# Mutating a minibinder against an Mth938-like domain

The target was an Mth938-like domain-containing protein from the Terrabacteria group.

Target sequence: MFDDPKGPIEHYSWGKFIILGEEHSEEGDSRIGKGKDIRLTGDKVRRWKARKGHVLNISMVDKVIDRNIKILVIGNGANGALTVPEEVVNYLLENGFEKVIVERTPEACRRYNKLYHAGEQVALLAHGTC

Starting binder sequence: SPAEKANALFFKLMEQVYEDAIKSGSFSFSEDDMDKLKEDFKKELEKAGMSGQEVLPKVDYQGQYKEMQKKYPSITDDQLDKTLDTAVYIAANA

The predicted pose of the binder on its target:
Amino acid sequence: MFDDPKGPIEHYSWGKFIILGEEHSEEGDSRIGKGKDIRLTGDKVRRWKARKGHVLNISMVDKVIDRNIKILVIGNGANGALTVPEEVVNYLLENGFEKVIVERTPEACRRYNKLYHAGEQVALLAHGTC
Amino acid sequence: SPAEKANALFFKLMEQVYEDAIKSGSFSFSEDDMDKLKEDFKKELEKAGMSGQEVLPKVDYQGQYKEMQKKYPSITDDQLDKTLDTAVYIAANA
Repeated sequence: MFDDPKGPIEHYSWGKFIILGEEHSEEGDSRIGKGKDIRLTGDKVRRWKARKGHVLNISMVDKVIDRNIKILVIGNGANGALTVPEEVVNYLLENGFEKVIVERTPEACRRYNKLYHAGEQVALLAHGTC
Repeated sequence: SPAEKANALFFKLMEQVYEDAIKSGSFSFSEDDMDKLKEDFKKELEKAGMSGQEVLPKVDYQGQYKEMQKKYPSITDDQLDKTLDTAVYIAANA
């Protein structure tokens, strides 16, 4: 669980984000906002639709590549169940990212907010459950 | 082995979650249904001498995915994702 009134990510708990005052959550068949799998760049939240299974591959991360973003934070789930293989990290570093940080999703949210407030060009891919 | 035991326990939970969801027509579980799933899993953990916190690090999630698809050929990726979410949640809180 993560709470930060300064935002942009104000809250994270199992399957639920509050980002810029808006809920993004998913439980069973119910989705609010962009759901439990999100891509965040600056002020824009998008659904991370490409995440399937629990071993990340290159096709799941291609859409986050943006020449204006230098740091990627990956939230690998509340329990770290999303595997981020070294070859995916290397691919991202070879394709414009200066740094790729992989942490459990509560810590990833905290990391994103810290980098955001430091003025860094940062994006987040976050798996909000497992 | 402990890993084989952990994966067998977790798979049994996966089966129960999926079967309950299909029977009810929903992957959104009531508080009472969640409590029953938690209590049933907790009893299995006690018989095995394990905690949910000991099981989760040993789980082969992609293996669980493949075994569920083998047992339930009609399971969709979406249903599998929802089943896994619920099973991990239960194991983490049991």

Every structure and outcome here reflects a computed prediction of the interface, and none was measured in a laboratory.

1. In simulations of the complex, the p.Ser26Asn/p.Leu84Val/p.Ala92Tyr mutant was predicted to bind far less favorably than the incumbent, the starting design. Binder Leu84, in helix 5, had rested against target His54 and Cys130, while loop residue Ser26 and helix 5 residue Ala92 only grazed target Asp29 and Asn79, respectively. The mutant could not be placed reliably, so the damage could not be traced to any one mutation.

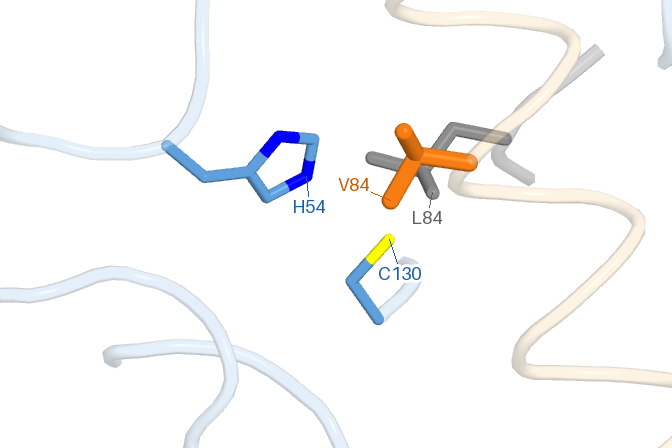
The p.Leu84Val mutation beside target His54 and Cys130, with the old side chain gray, the new one orange and target residues blue. Each close-up shows one of several predicted models, with close polar atoms joined by dashes; the discussion ignores those that don't recur across predictions.

2. The p.Asp81Thr/p.Val88Ile/p.Ala92Met mutant seemed, by prediction, to bind much less strongly than the incumbent. In helix 5, binder Asp81 had formed salt bridges with target Lys36 and Arg51, and Val88 had lain against target Trp14 and Cys130. No dependable pose emerged. Threonine cannot supply the lost charge, and the larger side chains at 88 and 92 may have added crowding.

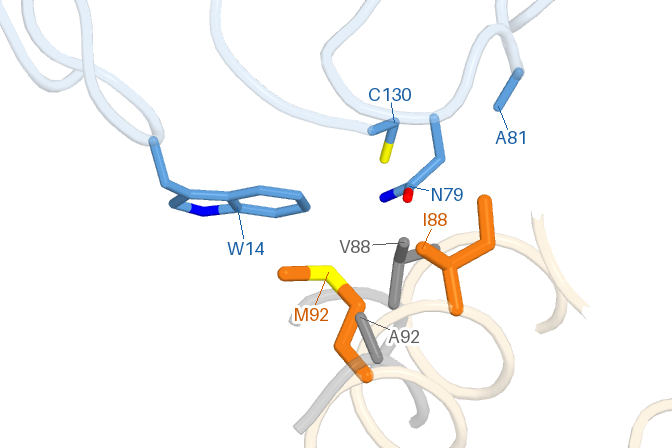
The p.Val88Ile/p.Ala92Met mutations with target Trp14, Asn79, Ala81 and Cys130.

3. With p.Gln62Leu/p.Lys82Thr/p.Leu84Ser, predicted binding weakened sharply. Binder Gln62, in helix 4, had touched target Val55, and Lys82, in helix 5, had met target Gly28 and paired with Asp29. The mutant's position was uncertain, but removing that charge pair while shrinking Leu84 to a polar serine plausibly cost both attraction and buried surface.

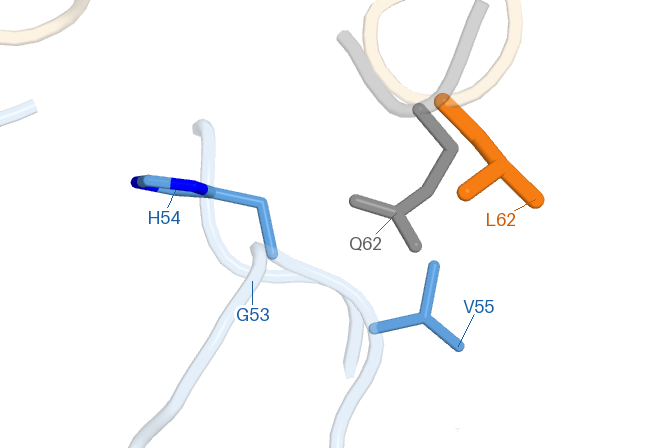
The p.Gln62Leu mutation, overlaid on the earlier pose, near target Gly53, His54 and Val55.

4. The p.Gly25Ala/p.Ser28Ala/p.Ala92Leu mutations were predicted to weaken binding. Binder loop position 25 had no lasting contact before or after. Nearby, Ala28 lacked the hydroxyl with which serine had hydrogen-bonded to the backbone of target Asp29. Binder Leu92 reached target Trp14, but Asp81 lost its salt bridge to target Lys36, and the polar losses apparently outweighed the added packing.

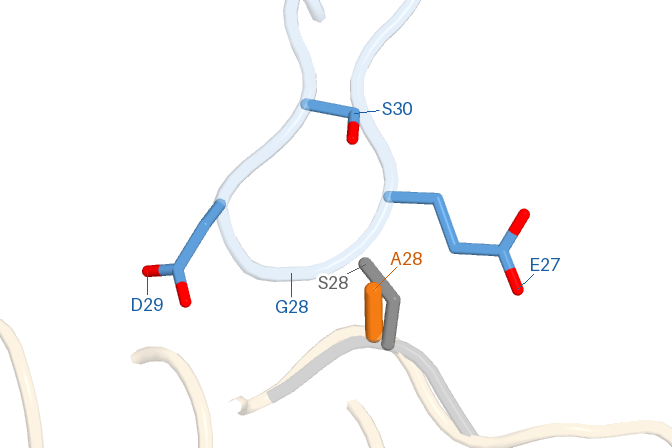
The p.Ser28Ala mutation beside target Glu27, Gly28, Asp29 and Ser30.

5. Modelled engagement of the target by the p.Gly63Ala/p.Leu84Val/p.Ile90Val mutant waned. Binder positions 63, in helix 4, and 90, in helix 5, had no steady contact in either design. Val84 still met target His54 but no longer Cys130, suggesting that valine was too short to span both.

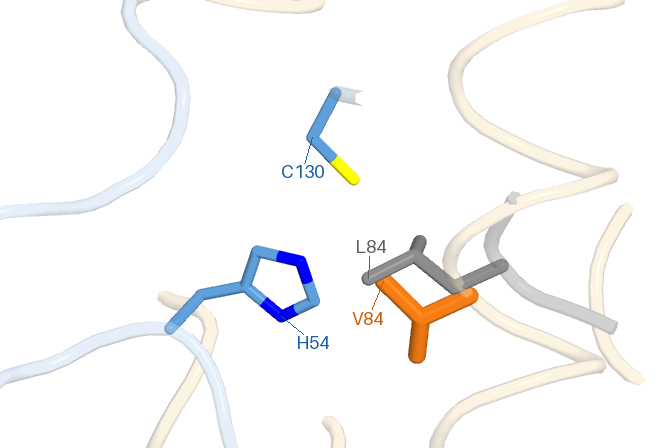
The p.Leu84Val mutation with target His54 and Cys130.

6. The prediction for p.Asp81Ser/p.Asp85Pro/p.Tyr89Asp was that it was probably a far worse binder. In helix 5, binder Asp85 had paired with target Lys36 and hydrogen-bonded to Thr129, while Tyr89 had leaned on target Trp14. No credible pose was found. The mutations stripped away the acids facing target Lys36 and Arg51, removed an aromatic ring and introduced proline, which tends to break helices.

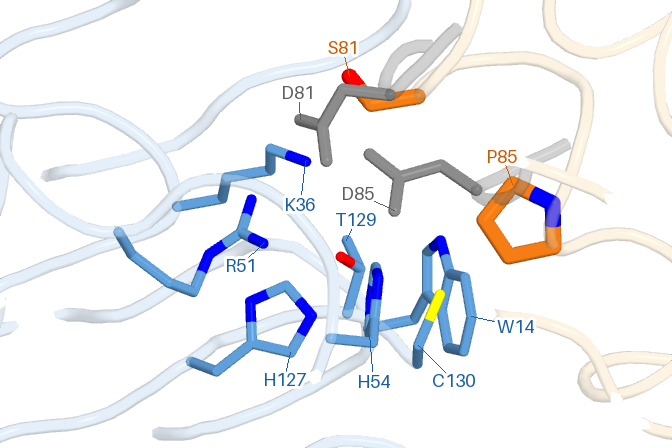
The p.Asp81Ser/p.Asp85Pro mutations, overlaid on the earlier pose, near target Trp14, Lys36, Arg51 and Thr129.

7. In simulations, the p.Lys12Gly/p.Tyr65Ile/p.Met68Phe mutant was predicted to bind more favorably than the incumbent, and replaced it. Binder Ile65, in helix 4, settled against target His54, whereas tyrosine had made no steady contact. Positions 12, in helix 1, and 68, in helix 4, remained without target partners. The pose shifted: binder Tyr61 gained a hydrogen bond to target Asn79, and Gln62 left target Val55 and bonded to the Gly80 backbone. Binder Phe27 and Ser28 gave up their hydrogen bonds to target Asp29. A compact hydrophobic residue may have helped seat helix 4, although its contribution was not isolated.

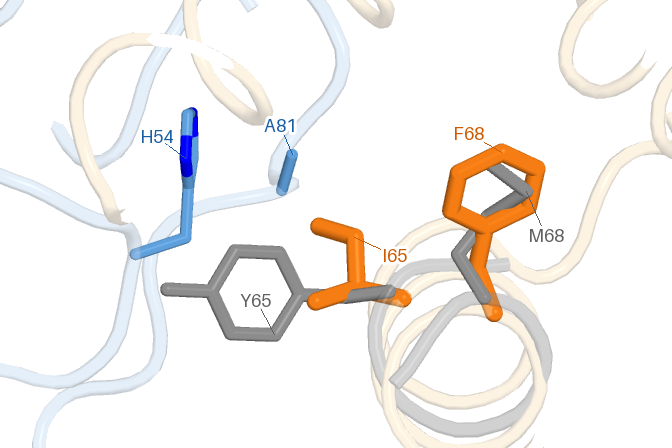
The p.Tyr65Ile/p.Met68Phe mutations near target His54 and Ala81, with the old binder overlaid on the new pose.

8. The p.Asp77Glu/p.Asp81Gln/p.Val88Trp mutant appeared in the prediction to bind far less strongly than the new incumbent. In helix 5, binder Glu77 kept aspartate's contact with target Gly53 but not Lys52. Gln81 hydrogen-bonded to target Arg51, His54 and Thr129, yet could not form aspartate's salt bridge to Arg51. Trp88 added a hydrogen bond to target Asn79, while binder Tyr61 lost its own and Asp85 lost its pairing with target Lys36. The new contacts seemed poor compensation for the salt bridges.

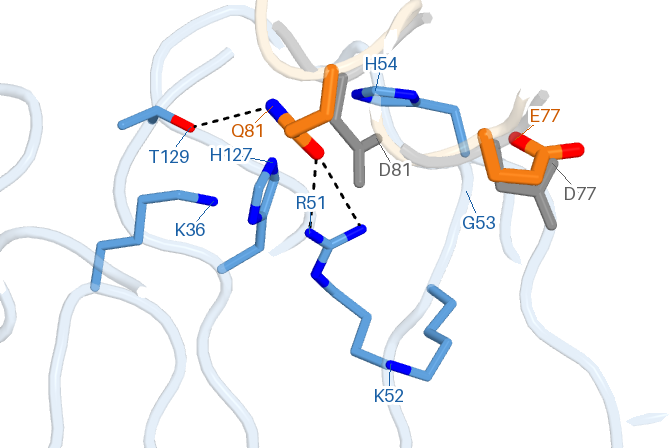
The p.Asp77Glu/p.Asp81Gln mutations near target Arg51, Lys52, Gly53, His54 and Thr129.

9. With p.Tyr61Met/p.Leu84Val/p.Asp85Leu, computed binding fell steeply. Binder Met61, in helix 4, still lay against target Asn79 and Ala81 but lacked tyrosine's hydrogen bond. Val84 retained only target Cys130, and Leu85 touched Trp14 without aspartate's links to Lys36 and Thr129. The pose moved, and binder Asp81 parted from target Arg51. Hydrophobic contact apparently could not replace the polar anchors.

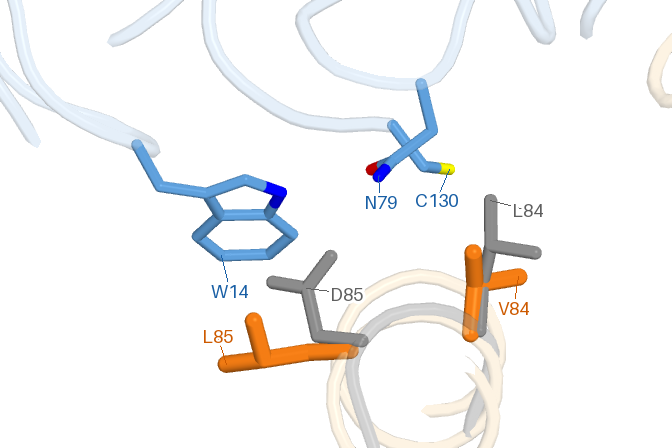
The p.Leu84Val/p.Asp85Leu mutations near target Trp14, Asn79 and Cys130, with the old binder overlaid on the new pose.

10. The p.Pro2Lys/p.Lys58Leu/p.Leu80Glu mutations were predicted to improve binding, and all were carried into the next incumbent. In helix 5, binder Leu80 had made no steady contact, but Glu80 hydrogen-bonded to both the backbone and side chain of target His54. A carboxylate on a flexible arm suits such partners, making this the likeliest source of the gain. Positions 2, in helix 1, and 58, in helix 3, had no target partners, though indirect effects remained possible. The gain came despite binder Asp78 now lying near the like-charged target Glu27.

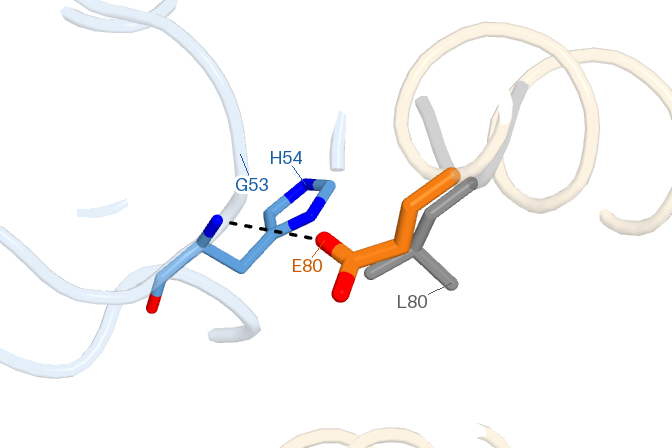
The p.Leu80Glu mutation beside target Gly53 and His54.

11. Predicted engagement of the target by the p.Tyr61Leu/p.Gln69Tyr/p.Asp85Asn mutant dropped markedly, and no trustworthy pose remained. Binder Gln69, in helix 4, had made no steady contact, so the other mutations offered the readier explanation. Leu61 had no hydroxyl for target Asn79, and Asn85 preserved aspartate's shape without the charge that attracted target Lys36.

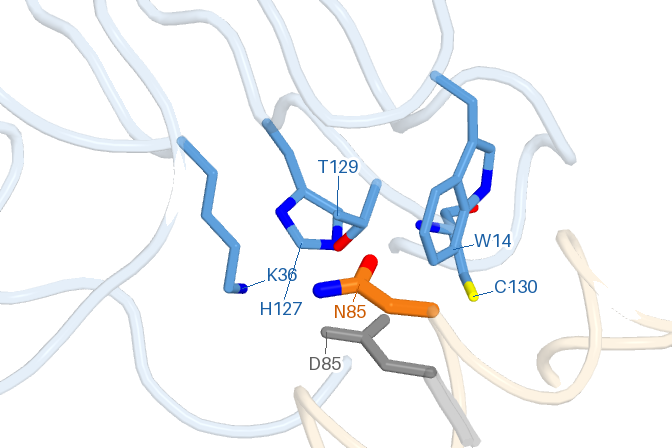
The p.Asp85Asn mutation, overlaid on the earlier pose, near target Trp14, Lys36 and Thr129.

12. The computed verdict on p.Glu80Leu/p.Asp81Gln/p.Asp85Tyr was a probable large loss of binding. The binder acids it replaced had engaged target His54, Arg51 and Lys36, respectively. The mutant had no well-defined placement, consistent with helix 5 needing negative charge opposite this basic part of the target.

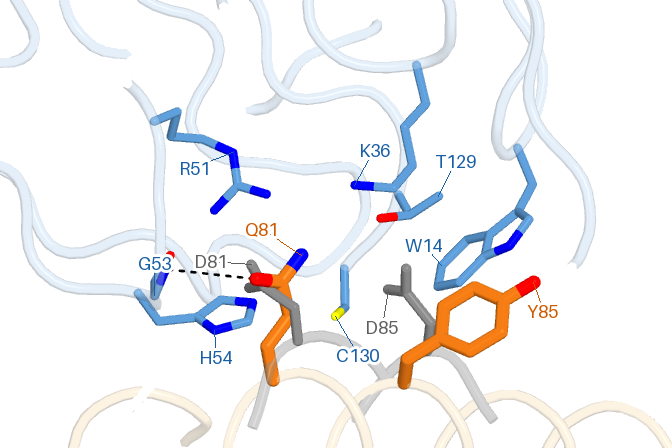
The p.Asp81Gln/p.Asp85Tyr mutations near target Lys36, Arg51, His54 and Thr129.

13. In the simulated complex, the p.Tyr61Phe/p.Gln62Lys/p.Glu80Phe mutant was computed to bind far less favorably than the incumbent. Binder Gln62 had hydrogen-bonded to target Thr83 and the backbones of Gly80 and Leu82, whereas Lys62 merely brushed Thr83. An amide can both donate and accept hydrogen bonds, but lysine's amine only donates. Binder Phe61 and Phe80 lay against target Asn79 and His54, respectively, without their predecessors' hydrogen bonds. These losses probably outweighed gains elsewhere, such as binder Tyr89 meeting target Trp14.

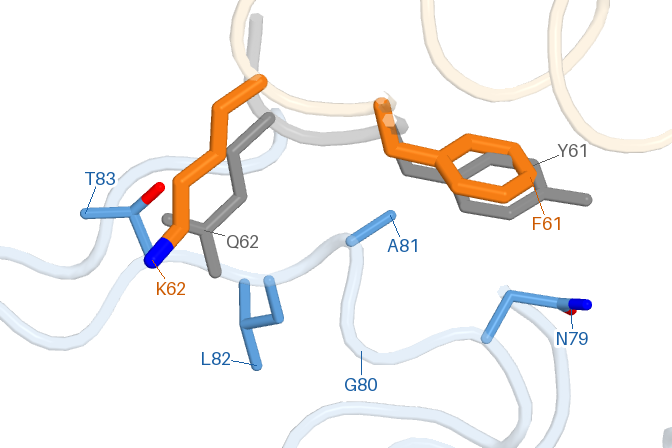
The p.Tyr61Phe/p.Gln62Lys mutations along target Asn79, Gly80, Ala81, Leu82 and Thr83.

14. It seemed from the prediction that the p.Gln62Glu/p.Ile65Asp/p.Asp85Glu mutant would bind much less strongly than the incumbent. Binder Glu62 touched target Thr83 but lost glutamine's hydrogen bonds, and Asp65 abandoned isoleucine's packing against target His54 and Ala81. Binder Tyr61 also separated from target Asn79. Glu85 kept the salt bridge to target Lys36, though not the hydrogen bond to Thr129. The acids in helix 4 may have unseated it.

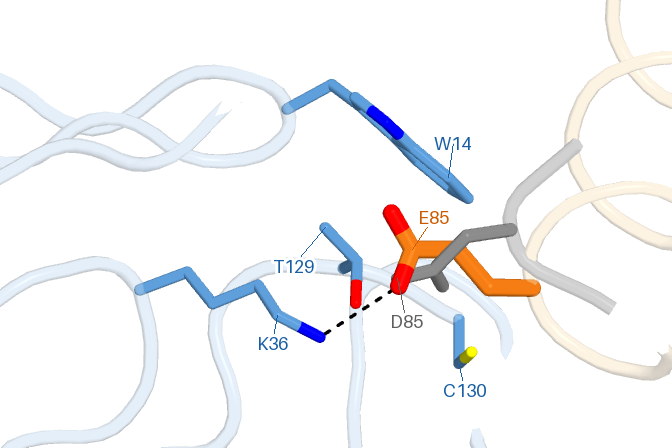
The p.Asp85Glu mutation among target Trp14, Lys36, Thr129 and Cys130.

15. With p.Ile65Arg/p.Asp85Glu/p.Val88Ala, predicted binding declined greatly, and the pose shifted. Binder Arg65 exchanged isoleucine's packing for a hydrogen bond to target Thr83. This time Glu85 lay against target His54, without its Lys36 partner, and the small Ala88 reached Trp14 but not Cys130. New backbone bonds from binder Leu56 and Val59 to target Asn79 apparently did not repay these losses.

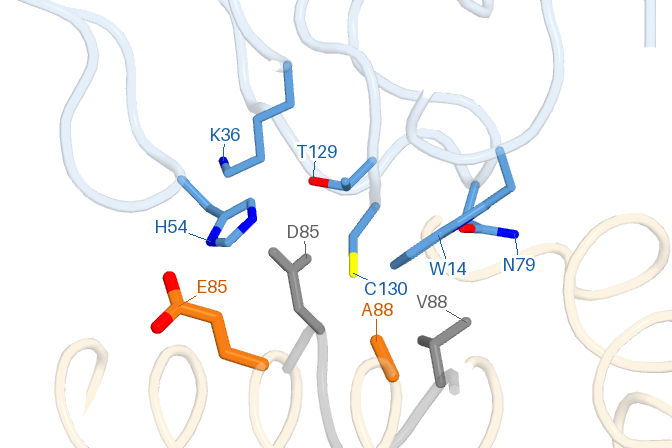
The p.Asp85Glu/p.Val88Ala mutations near target Trp14, Lys36, His54 and Cys130.

16. The p.Tyr61Gln/p.Leu84Ile/p.Asp85Ala mutations were expected to weaken binding severely. The resulting pose was too uncertain to interpret. In the binder, Gln61 lacked the ring that had covered target Asn79 and Ala81, Ile84 changed the shape presented to His54 and Cys130, and Ala85 offered no charge to Lys36. Any of these could have contributed.

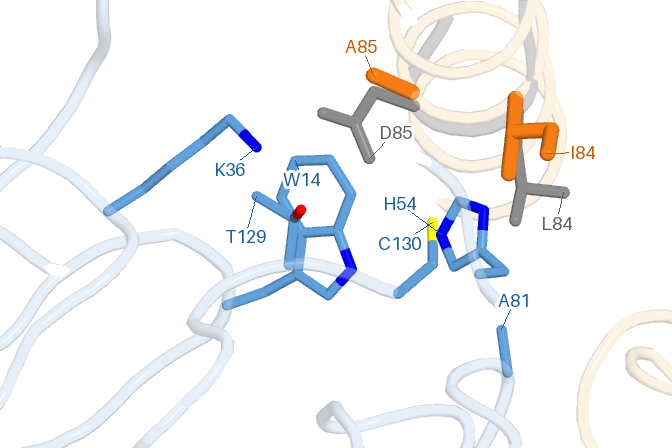
The p.Leu84Ile/p.Asp85Ala mutations, overlaid on the earlier pose, near target Lys36, His54, Thr129 and Cys130.

17. Computed engagement of the target by the p.Ile65Val/p.Glu80Gln/p.Asp81Asn mutant diminished greatly, leaving no reliable pose. Each mutation was conservative in shape, but together they shortened the binder side chain that had met target His54 and Ala81 and neutralized the acids facing His54 and Arg51. Similar shape was seemingly insufficient without the same reach and charge.

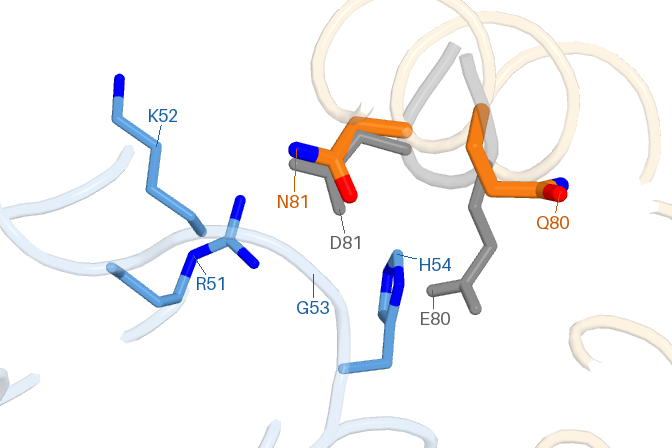
The p.Glu80Gln/p.Asp81Asn mutations beside target Arg51, Lys52, Gly53 and His54.

The best design overall was mutant 10, which carried p.Pro2Lys/p.Lys12Gly/p.Lys58Leu/p.Tyr65Ile/p.Met68Phe/p.Leu80Glu. It was predicted to bind far better than the starting design, with a confidently modelled interface.

Final binder sequence: SKAEKANALFFGLMEQVYEDAIKSGSFSFSEDDMDKLKEDFKKELEKAGMSGQEVLPLVDYQGQIKEFQKKYPSITDDQEDKTLDTAVYIAANA

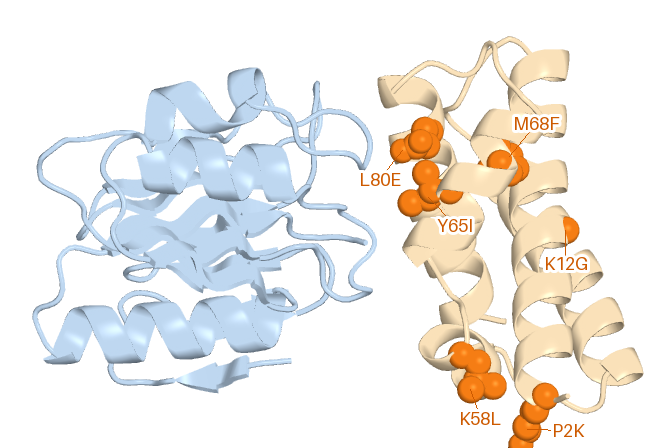
The final complex, with the target pale blue, the binder pale orange and the side chains that differ from the start as orange spheres.

The predictions favored a binder that held the target's loops with helices 4 and 5. Since mutations always came in groups, each preference was an inference. On helix 5, they favored acids: Glu80 for target His54, Asp81 for Arg51 and the Gly53 backbone, and Asp85 for Lys36 and Thr129. Binder Asp77 rested against target Lys52 and Gly53. Alongside these, medium-sized hydrophobic side chains fitted, with Leu84 spanning target His54 and Cys130 and Val88 spanning Trp14 and Cys130.

On helix 4, the predictions favored Tyr61, with both a ring and a hydroxyl for target Asn79; Gln62, with a neutral amide for target Gly80, Leu82 and Thr83; and hydrophobic Ile65 against target His54 and Ala81. They disfavored mutants that neutralized the acids at 80, 81 or 85, lengthened Asp85, put charge at 62 or 65, replaced Tyr61, or altered the size or branching at 84 and 88. Acids near target Glu27 were tolerated, whereas extra packing did not appear to make up for lost salt bridges and hydrogen bonds.